Interviewer: The target is the bacterial mRNA interferase MqsR: MEKNKPHCPLQRVKELISEGRFNMTKTATASAAALDFTEEAVMQELLALNRGEFYKSMTTYNNHKVWQDVYRHASAVGMLYVKLTVIEDVLLVSFKELKNDLS

The starting binder is a nanobody: QVQLQESGGGLVQPGGSLRLSCSASGSIFSLRAMGWYRQALGKQRELVANILDNGIIYYIDSVKGRFTISRDNAKNMVYLQMNSLKPEDTAVYFCNALLRVEGGPARVNEYWGQGTQVTVSS

This is the structural model for those sequences.
Amino acid sequence: MEKNKPHCPLQRVKELISEGRFNMTKTATASAAALDFTEEAVMQELLALNRGEFYKSMTTYNNHKVWQDVYRHASAVGMLYVKLTVIEDVLLVSFKELKNDLS
Amino acid sequence: QVQLQESGGGLVQPGGSLRLSCSASGSIFSLRAMGWYRQALGKQRELVANILDNGIIYYIDSVKGRFTISRDNAKNMVYLQMNSLKPEDTAVYFCNALLRVEGGPARVNEYWGQGTQVTVSS
């Protein structure tokens, strides 16, 4: 399922990150490292997200109750596909180069 | 386990200053963040200032330029220097600490102090 509004307001995402309530999946960690991002650099990019970069919110095929917010983020290294969810903490699910066919 | 002890609260006049201190003791191996929250009467607790293990510092807009958070890793202390205090800064101030769980992305463990009252009044 998809929707055109963030499931978690960006201001709340940034508040949680500022509190240190931030985790990354193994996949997001590996992708960020391949782009030479430290955790601090990843967190700074997330704190620099703006509302105009929001793309969509989506659920996974396997779990229609968990929403993930997707941003197409302009960074110094190019356009990034950023996918995150908020349960209690921010969980970064994807952090990788934006390619034409990424959903 | 981590124990947090605040000190430095009190009554001050508008424009005055206070320095809050928080000592952390116990199993302090992977502190993710230390910071200060406040709760005014009838309001929800809000983050005031936070300092992360990777050097990221955050302040809410209403205290920027007036409050300074700092950390002494050798003493496991965090400080909040509060200058130019205003009546709206009146609240109970709580020290907060988050510990990383070793071994990749995992939940942080959260610890709270008992709080110290700050009252800004004539």
């Amino acid at each position: 399922m998809e929707k055109n509004k963030p499931h978690c307001p960006l201001q709340r995402v940034k508040e949680l990150i500022s509190e240190g309530r931030f985790n990354m999946t193994k996949t997001a960690t590996a992708s960020a490292a391949a782009l030479d991002f430290t955790e601090e650099a990843v967190m700074q990019e997330l704190l620099a997200l703006n509302r105009g970069e929001f793309y969509k919110s989506m659920t996974t095929y396997n779990n229609h109750k968990v929403w993930q917010d997707v941003y197409r983020h302009a960074s110094a290294v190019g356009m990034l596909y950023v996918k995150l969810t908020v349960i209690e903490d921010v969980l970064l699910v994807s952090f990788k180069e934006l390619k034409n066919d990424l959903s | 386990q981590v124990q947090l002890q605040e000190s430095g609260g009190g009554l001050v006049q508008p424009g005055g200053s206070l320095r809050l201190s928080c000592s952390a003791s116990g199993s302090i191996f992977s502190l993710r963040a230390m910071g200060w929250y406040r709760q005014a009467l009838g309001k929800q607790r809000e983050l005031v200032a936070n300092i992360l293990d990777n050097g990221i510092i955050y302040y809410i807009d209403s205290v920027k330029g007036r409050f300074t958070i700092s950390r002494d890793n050798a003493k496991n202390m965090v400080y909040l220097q509060m200058n130019s205090l205003k009546p709206e800064d009146t609240a109970v101030y709580f020290c907060n600490a988050l510990l990383r769980v070793e071994g990749g992305p995992a939940r942080v463990n959260e610890y709270w102090g008992q709080g110290t009252q700050v009252t800004v009044s004539s």

How does it sit?

Designer: Numbering each chain sequentially, it centres on target residues Ser18 to Arg21, where a helix runs into a loop. The binder's framework meets target Glu19, its CDR2 reaches from target Ser18 to Glu40 and Met43, and its CDR1 and CDR3 form salt bridges. All structures and outcomes here are computed predictions, untested by experiment.

Interviewer: Binder Tyr58, in CDR2, rests against target Ser18. Would p.Tyr58Asp strengthen the grip?

Designer: No, the predicted grip weakens. The binder adopts a different pose, with Asp58 against target Lys65. The aromatic ring probably helps seat CDR2 in a way a small, charged group cannot.

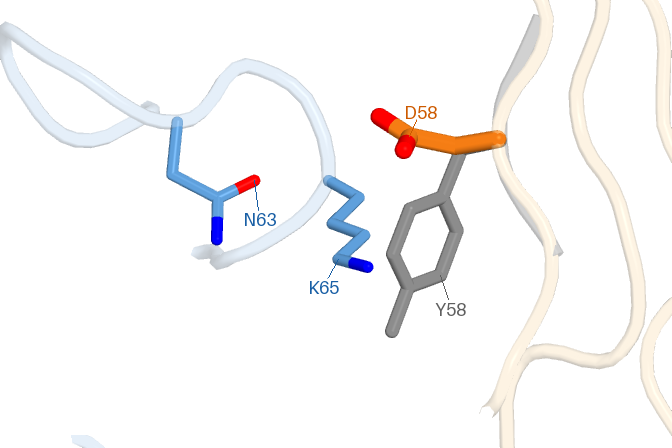
The change p.Tyr58Asp near target Asn63 and Lys65, with the old side chain gray, the new one orange and target residues blue. Throughout, dashed lines are the polar contacts of just the one model drawn; the text follows the consensus of the predictions, so the two can differ.

Interviewer: Binder Leu52 touches target Gly20 and Met43, and binder Leu98 touches target Gly20 and Arg21. Should I expect p.Leu52Phe with p.Leu98Pro to boost binding?

Designer: No, expect a steep decline. No reliable pose emerges. The ring may crowd the interface, or proline may distort the base of CDR3, but their effects cannot be separated.

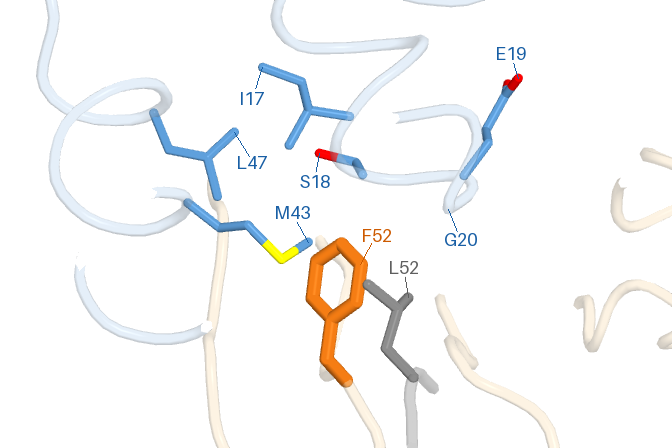
The change p.Leu52Phe, with target residues including Gly20 and Met43.

Interviewer: In CDR3, Pro105 has no steady contact, while Glu110 pairs with target Arg21. What happens to affinity with p.Pro105Glu and p.Glu110Asp?

Designer: Predicted affinity holds about steady, so neither is kept. Asp110 preserves the salt bridge and Glu105 finds no partner. Binder Arg32 leaves target Met43 and binder Arg100 loses its bridge to target Glu39, apparently at little net cost.

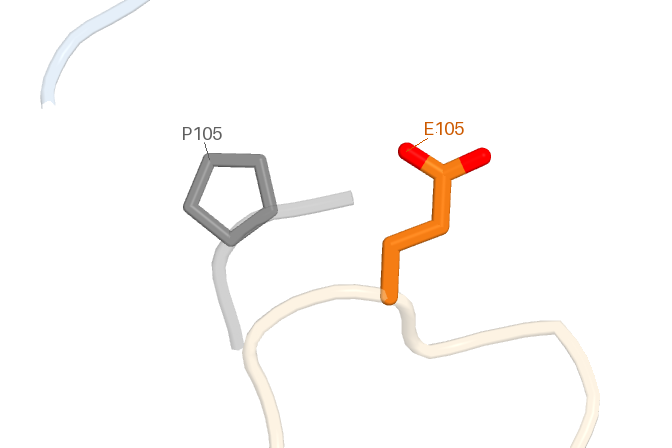
The change p.Pro105Glu, with no target residue close enough to draw.

Interviewer: Binder Arg32, in CDR1, bonds to the backbone of target Gly20, pairs with target Glu39 and, like binder Leu52, touches target Met43. Would p.Arg32His with p.Leu52Tyr tighten the grip?

Designer: No, modelled binding is far weaker, with no dependable pose. Histidine lacks arginine's reach and tyrosine adds bulk, so either could be responsible.

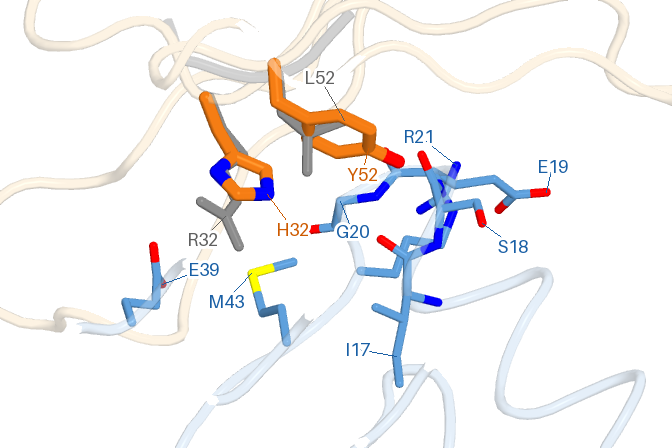
The changes p.Arg32His and p.Leu52Tyr, with target residues including Gly20, Glu39 and Met43.

Interviewer: Ile28, in CDR1, makes no lasting target contact. Should I expect a boost from p.Ile28Thr?

Designer: Yes, a boost is predicted, and this variant becomes the parent sequence. Thr28 makes no lasting contact either, so the contacts do not explain the gain.

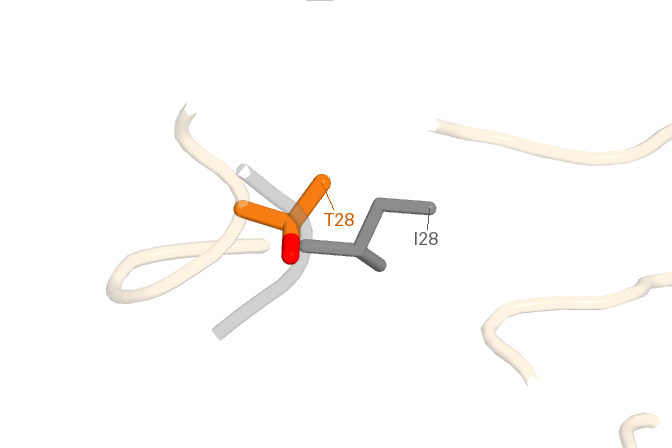
The change p.Ile28Thr, with no target residue close enough to draw.

Interviewer: Ala106, in CDR3, lies against target Asp89 and Leu91. What does p.Ala106Gly do to affinity?

Designer: Predicted affinity falls. Gly106 makes a backbone hydrogen bond to target Asn23, which in this parent sequence seems not to repay the lost methyl packing.

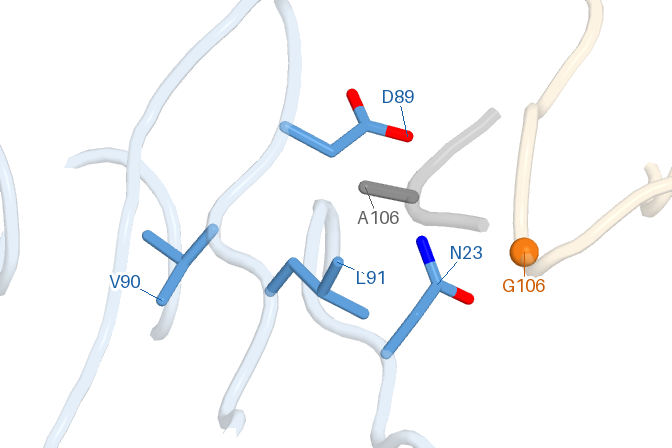
The change p.Ala106Gly, with target Asn23, Asp89, Val90 and Leu91.

Interviewer: Binder Arg32 still meets target Gly20, Glu39 and Met43. Would p.Arg32Lys strengthen binding?

Designer: No, computed binding weakens sharply, and the binder has no convincing placement. Lysine keeps the charge, so arginine's length or its broad, hydrogen-bonding tip probably matters.

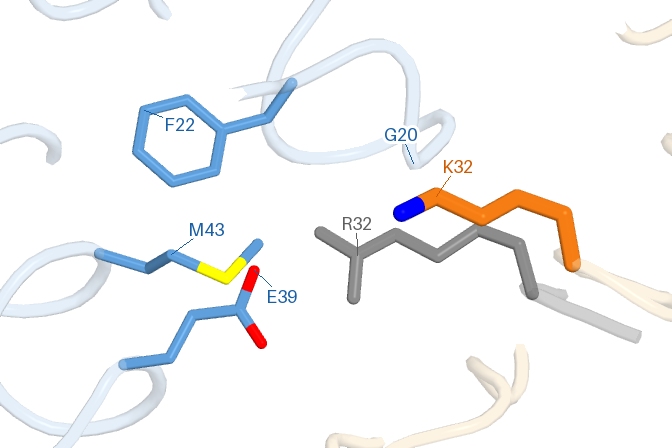
The change p.Arg32Lys, with target Gly20, Phe22, Glu39 and Met43.

Interviewer: Binder Leu31 has no steady partner, and binder Leu98 sits against target Gly20 and Arg21. Should I expect p.Leu31Ile with p.Leu98Asn to help?

Designer: Yes, expect stronger binding, and both join the parent sequence. Ile31 has no steady contact, and Asn98 only grazes target Glu19. That glutamate gains packing from binder Ala33 and a hydrogen bond from binder Tyr37. Binder Arg32 shifts its packing from target Met43 to Gly20, and binder Asn50 loses its bonds to the target backbone. A polar residue at 98 may let Glu19 settle in, though neither change is isolated.

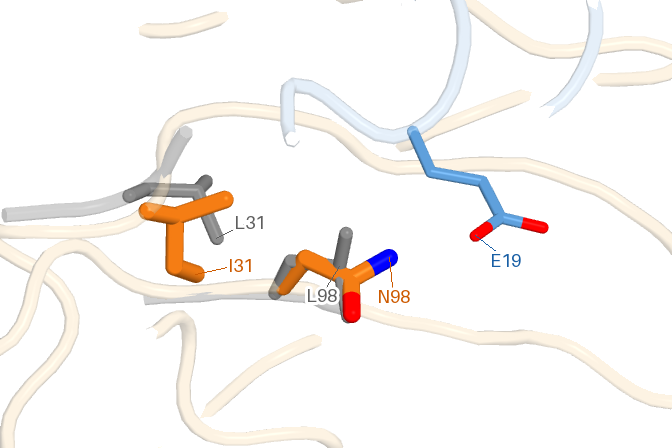
The changes p.Leu98Asn and p.Leu31Ile, with target Glu19.

Interviewer: Arg100, in CDR3, now just brushes target Glu39. What happens to affinity with p.Arg100His?

Designer: Predicted affinity stays roughly level, and the parent sequence stands. His100 has no stable contact, while binder Asn98 settles against target Glu19. The arginine's marginal contact probably contributes little.

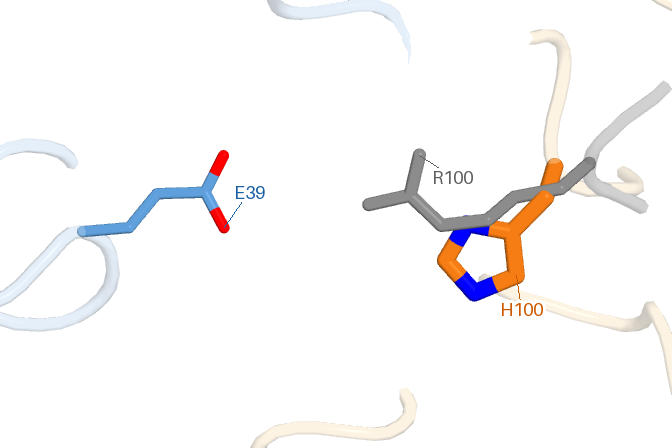
The change p.Arg100His, with target Glu39.

Interviewer: Binder Ala106 now only skims target Asp89. Would p.Ala106Gly strengthen the grip in this parent sequence?

Designer: Yes, the predicted grip strengthens, and the change is kept. Gly106 bonds backbone to backbone with target Phe22, in a strand. Binder Pro105 meets target Asn23, binder Glu110 pairs with target Arg21, and binder Asn50 regains the backbone of target Ser18. Binder Arg32 gives up its hydrogen bond to target Gly20 and its bridge to target Glu39. With little alanine packing left to lose, glycine's flexibility may now pay off by letting CDR3 reach the strand.

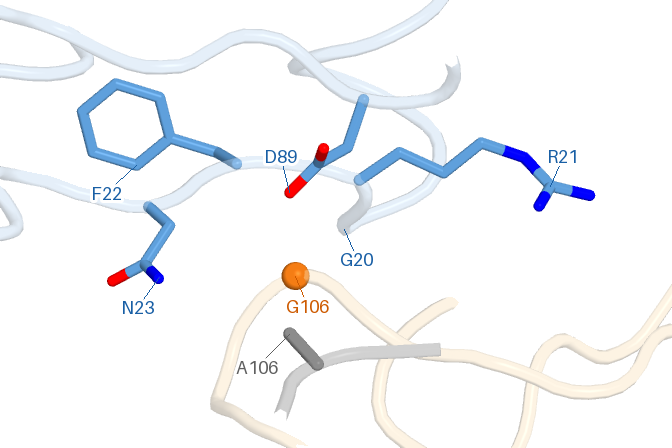
The change p.Ala106Gly, with target residues including Arg21, Phe22 and Asn23.

Interviewer: Binder Glu110 has that salt bridge to target Arg21. Should I expect a boost from p.Glu110Asp alone?

Designer: No, expect a decline. Asp110 loses the bridge, and binder Gly106 loses target Phe22. Aspartate reaches in the earlier variant, but seems too short for this loop arrangement.

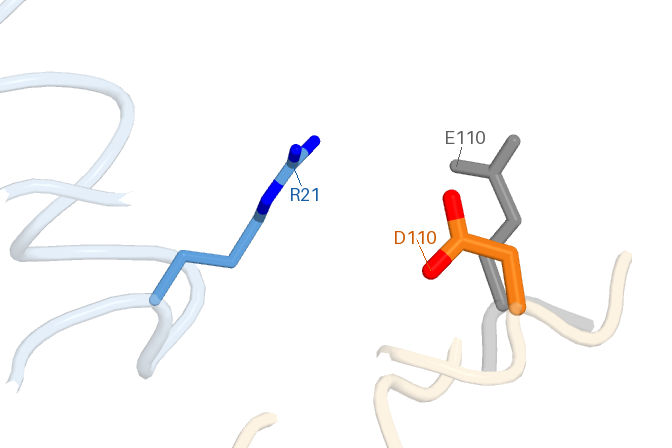
The change p.Glu110Asp, with target Arg21.

Interviewer: Binder Pro105 rests on target Asn23. How does affinity respond to p.Pro105Glu alone?

Designer: Predicted affinity falls steeply. Glu105 has no steady partner, and CDR3 loses its bonds to target Phe22 and Arg21, although binder Arg32 regains target Glu39. Proline's rigid ring probably supports the present loop shape, a role it may lack in the starting design.

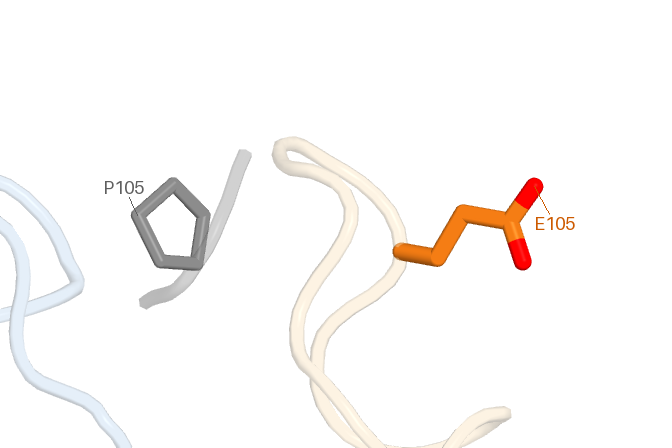
The change p.Pro105Glu, with no target residue within drawing range.

Interviewer: Ser30, in CDR1, has no stable contact. Would p.Ser30Asn strengthen binding alongside p.Pro105Glu, which replaces the proline against target Asn23?

Designer: No, modelled binding is much weaker. Asn30 finds no partner, and Glu105 only grazes target Thr25 and Leu91. The pose shifts, gaining contacts at target Gly20, Glu39 and Met43 but losing others at Glu15, Ser18 and Glu19. Losing proline is the likely cause, given its effect alone.

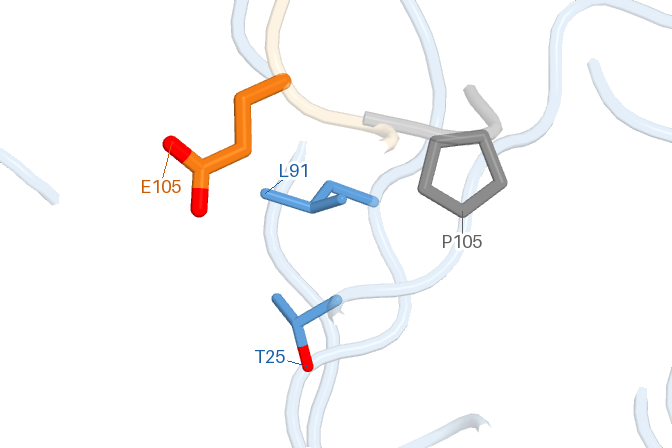
The change p.Pro105Glu, with target Thr25 and Leu91.

Interviewer: Binder Gly106 bonds to the backbone of target Phe22. Should I expect p.Gly106Arg to boost binding?

Designer: No, a decline is predicted. Arg106 makes no steady contact, and binder Asn98, Pro105 and Val108 lose their holds on target Glu19, Asn23 and Arg21, respectively. Binder Glu110 ends up near the like-charged target Glu19. A long side chain probably keeps the loop from lying against the strand.

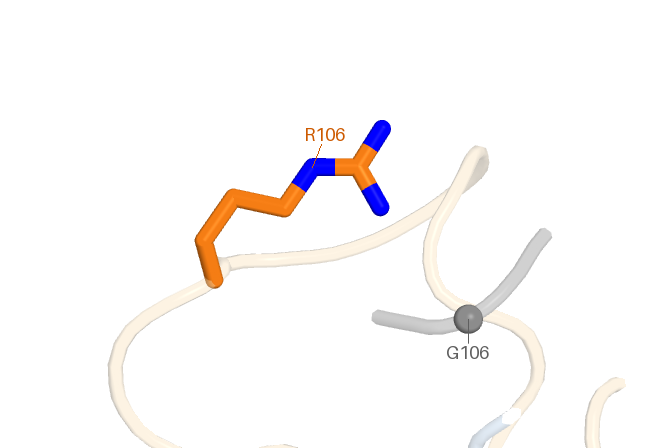
The change p.Gly106Arg, with no target residue close enough to draw.

Interviewer: Asn50, in CDR2, bonds to both the backbone and side chain of target Ser18, and binder Pro105 touches target Asn23. What happens with p.Asn50Tyr and p.Pro105Glu together?

Designer: Computed affinity drops sharply, leaving no trustworthy pose. Tyrosine may be too large for asparagine's place, but the proline change is very costly alone, so tyrosine's share is unknown.

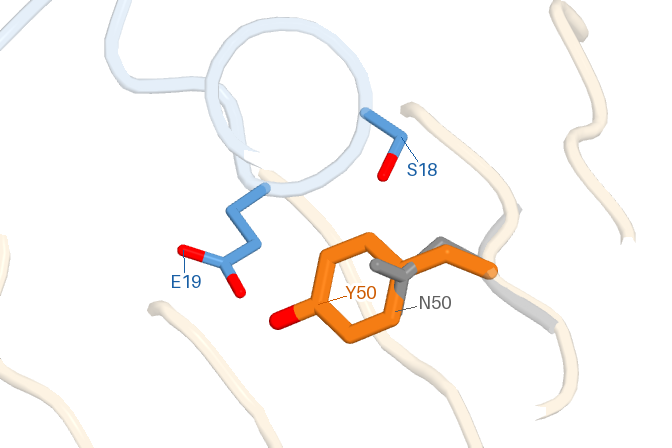
The change p.Asn50Tyr, with target Ser18 and Glu19.

Interviewer: Ile56, in CDR2, lies along a target helix at Glu40, Met43 and Gln44. Would p.Ile56Trp improve the grip?

Designer: No, the predicted grip is far weaker. Trp56 keeps those partners and adds target Leu47 and a bond to the backbone of target Ser18. But the pose shifts, and despite other new contacts, binder Ala33 and Tyr37 lose their holds on target Glu19, and binder Arg32 lifts off target Gly20. The large ring seems to lever the binder out of position.

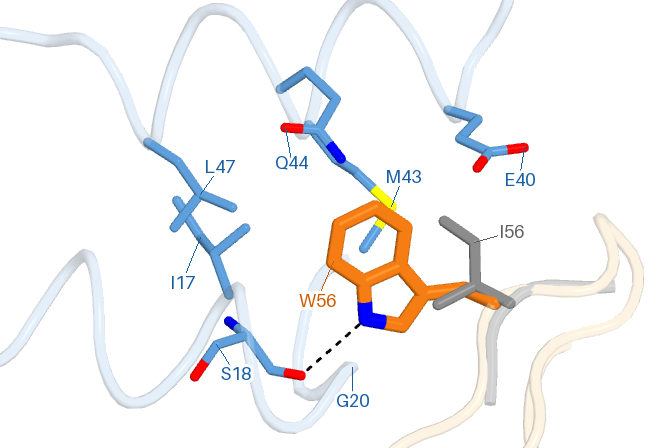
The change p.Ile56Trp, with target residues including Ser18, Glu40, Met43, Gln44 and Leu47.

Interviewer: Binder Glu110 pairs with target Arg21 in the parent sequence. Should I expect a boost from p.Glu110Leu?

Designer: No, expect a large decline. Leu110 touches Arg21 but cannot pair with its charge. CDR3 loses contacts with target Phe22 and Asn23, and binder Asn50 loses the backbone of target Ser18, suggesting that the salt bridge steadies the wider interface.

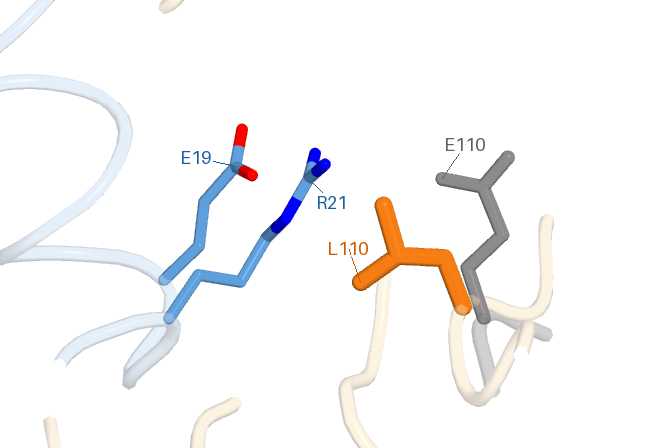
The change p.Glu110Leu, with target Glu19 and Arg21.

Interviewer: Which design comes out best overall?

Designer: The one carrying p.Ile28Thr, p.Leu31Ile, p.Leu98Asn and p.Ala106Gly. It has a confidently modelled interface and is predicted to bind far better than the start: QVQLQESGGGLVQPGGSLRLSCSASGSTFSIRAMGWYRQALGKQRELVANILDNGIIYYIDSVKGRFTISRDNAKNMVYLQMNSLKPEDTAVYFCNANLRVEGGPGRVNEYWGQGTQVTVSS

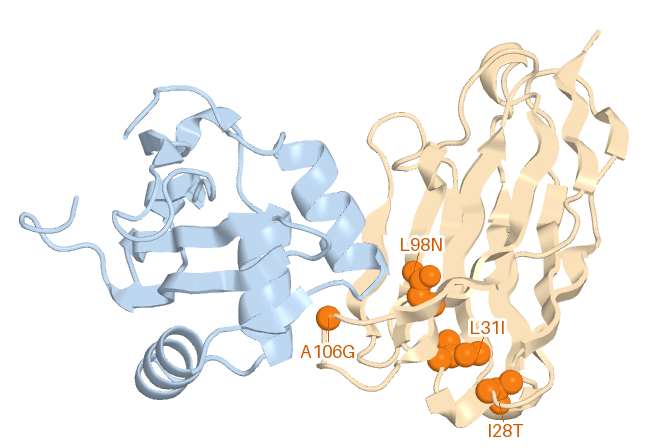
The whole final complex, with the target pale blue, the binder pale orange and side chains that differ from the start as orange spheres.

Interviewer: So what does this target want from a binder?

Designer: The predictions favor a close, largely polar fit along target Ser18 to Asn23. Binder Asn50 bonds to target Ser18, while binder Tyr37 and Asn98 bond to target Glu19. In CDR3 they favor proline at 105, glycine at 106 against the target strand, and glutamate at 110, with the charge and length to reach target Arg21. These preferences depend on context, since glycine helps only once Ile31 and Asn98 are present.

Elsewhere in the binder, they favor arginine at 32, tyrosine at 58 and a medium-sized hydrophobic residue at 56. Threonine at 28 helps for reasons the contacts do not show. They argue against a bulky ring at 56, aspartate at 58, lysine at 32, and changes that gain contacts elsewhere while loosening the hold on target Glu19, Arg21 and Phe22.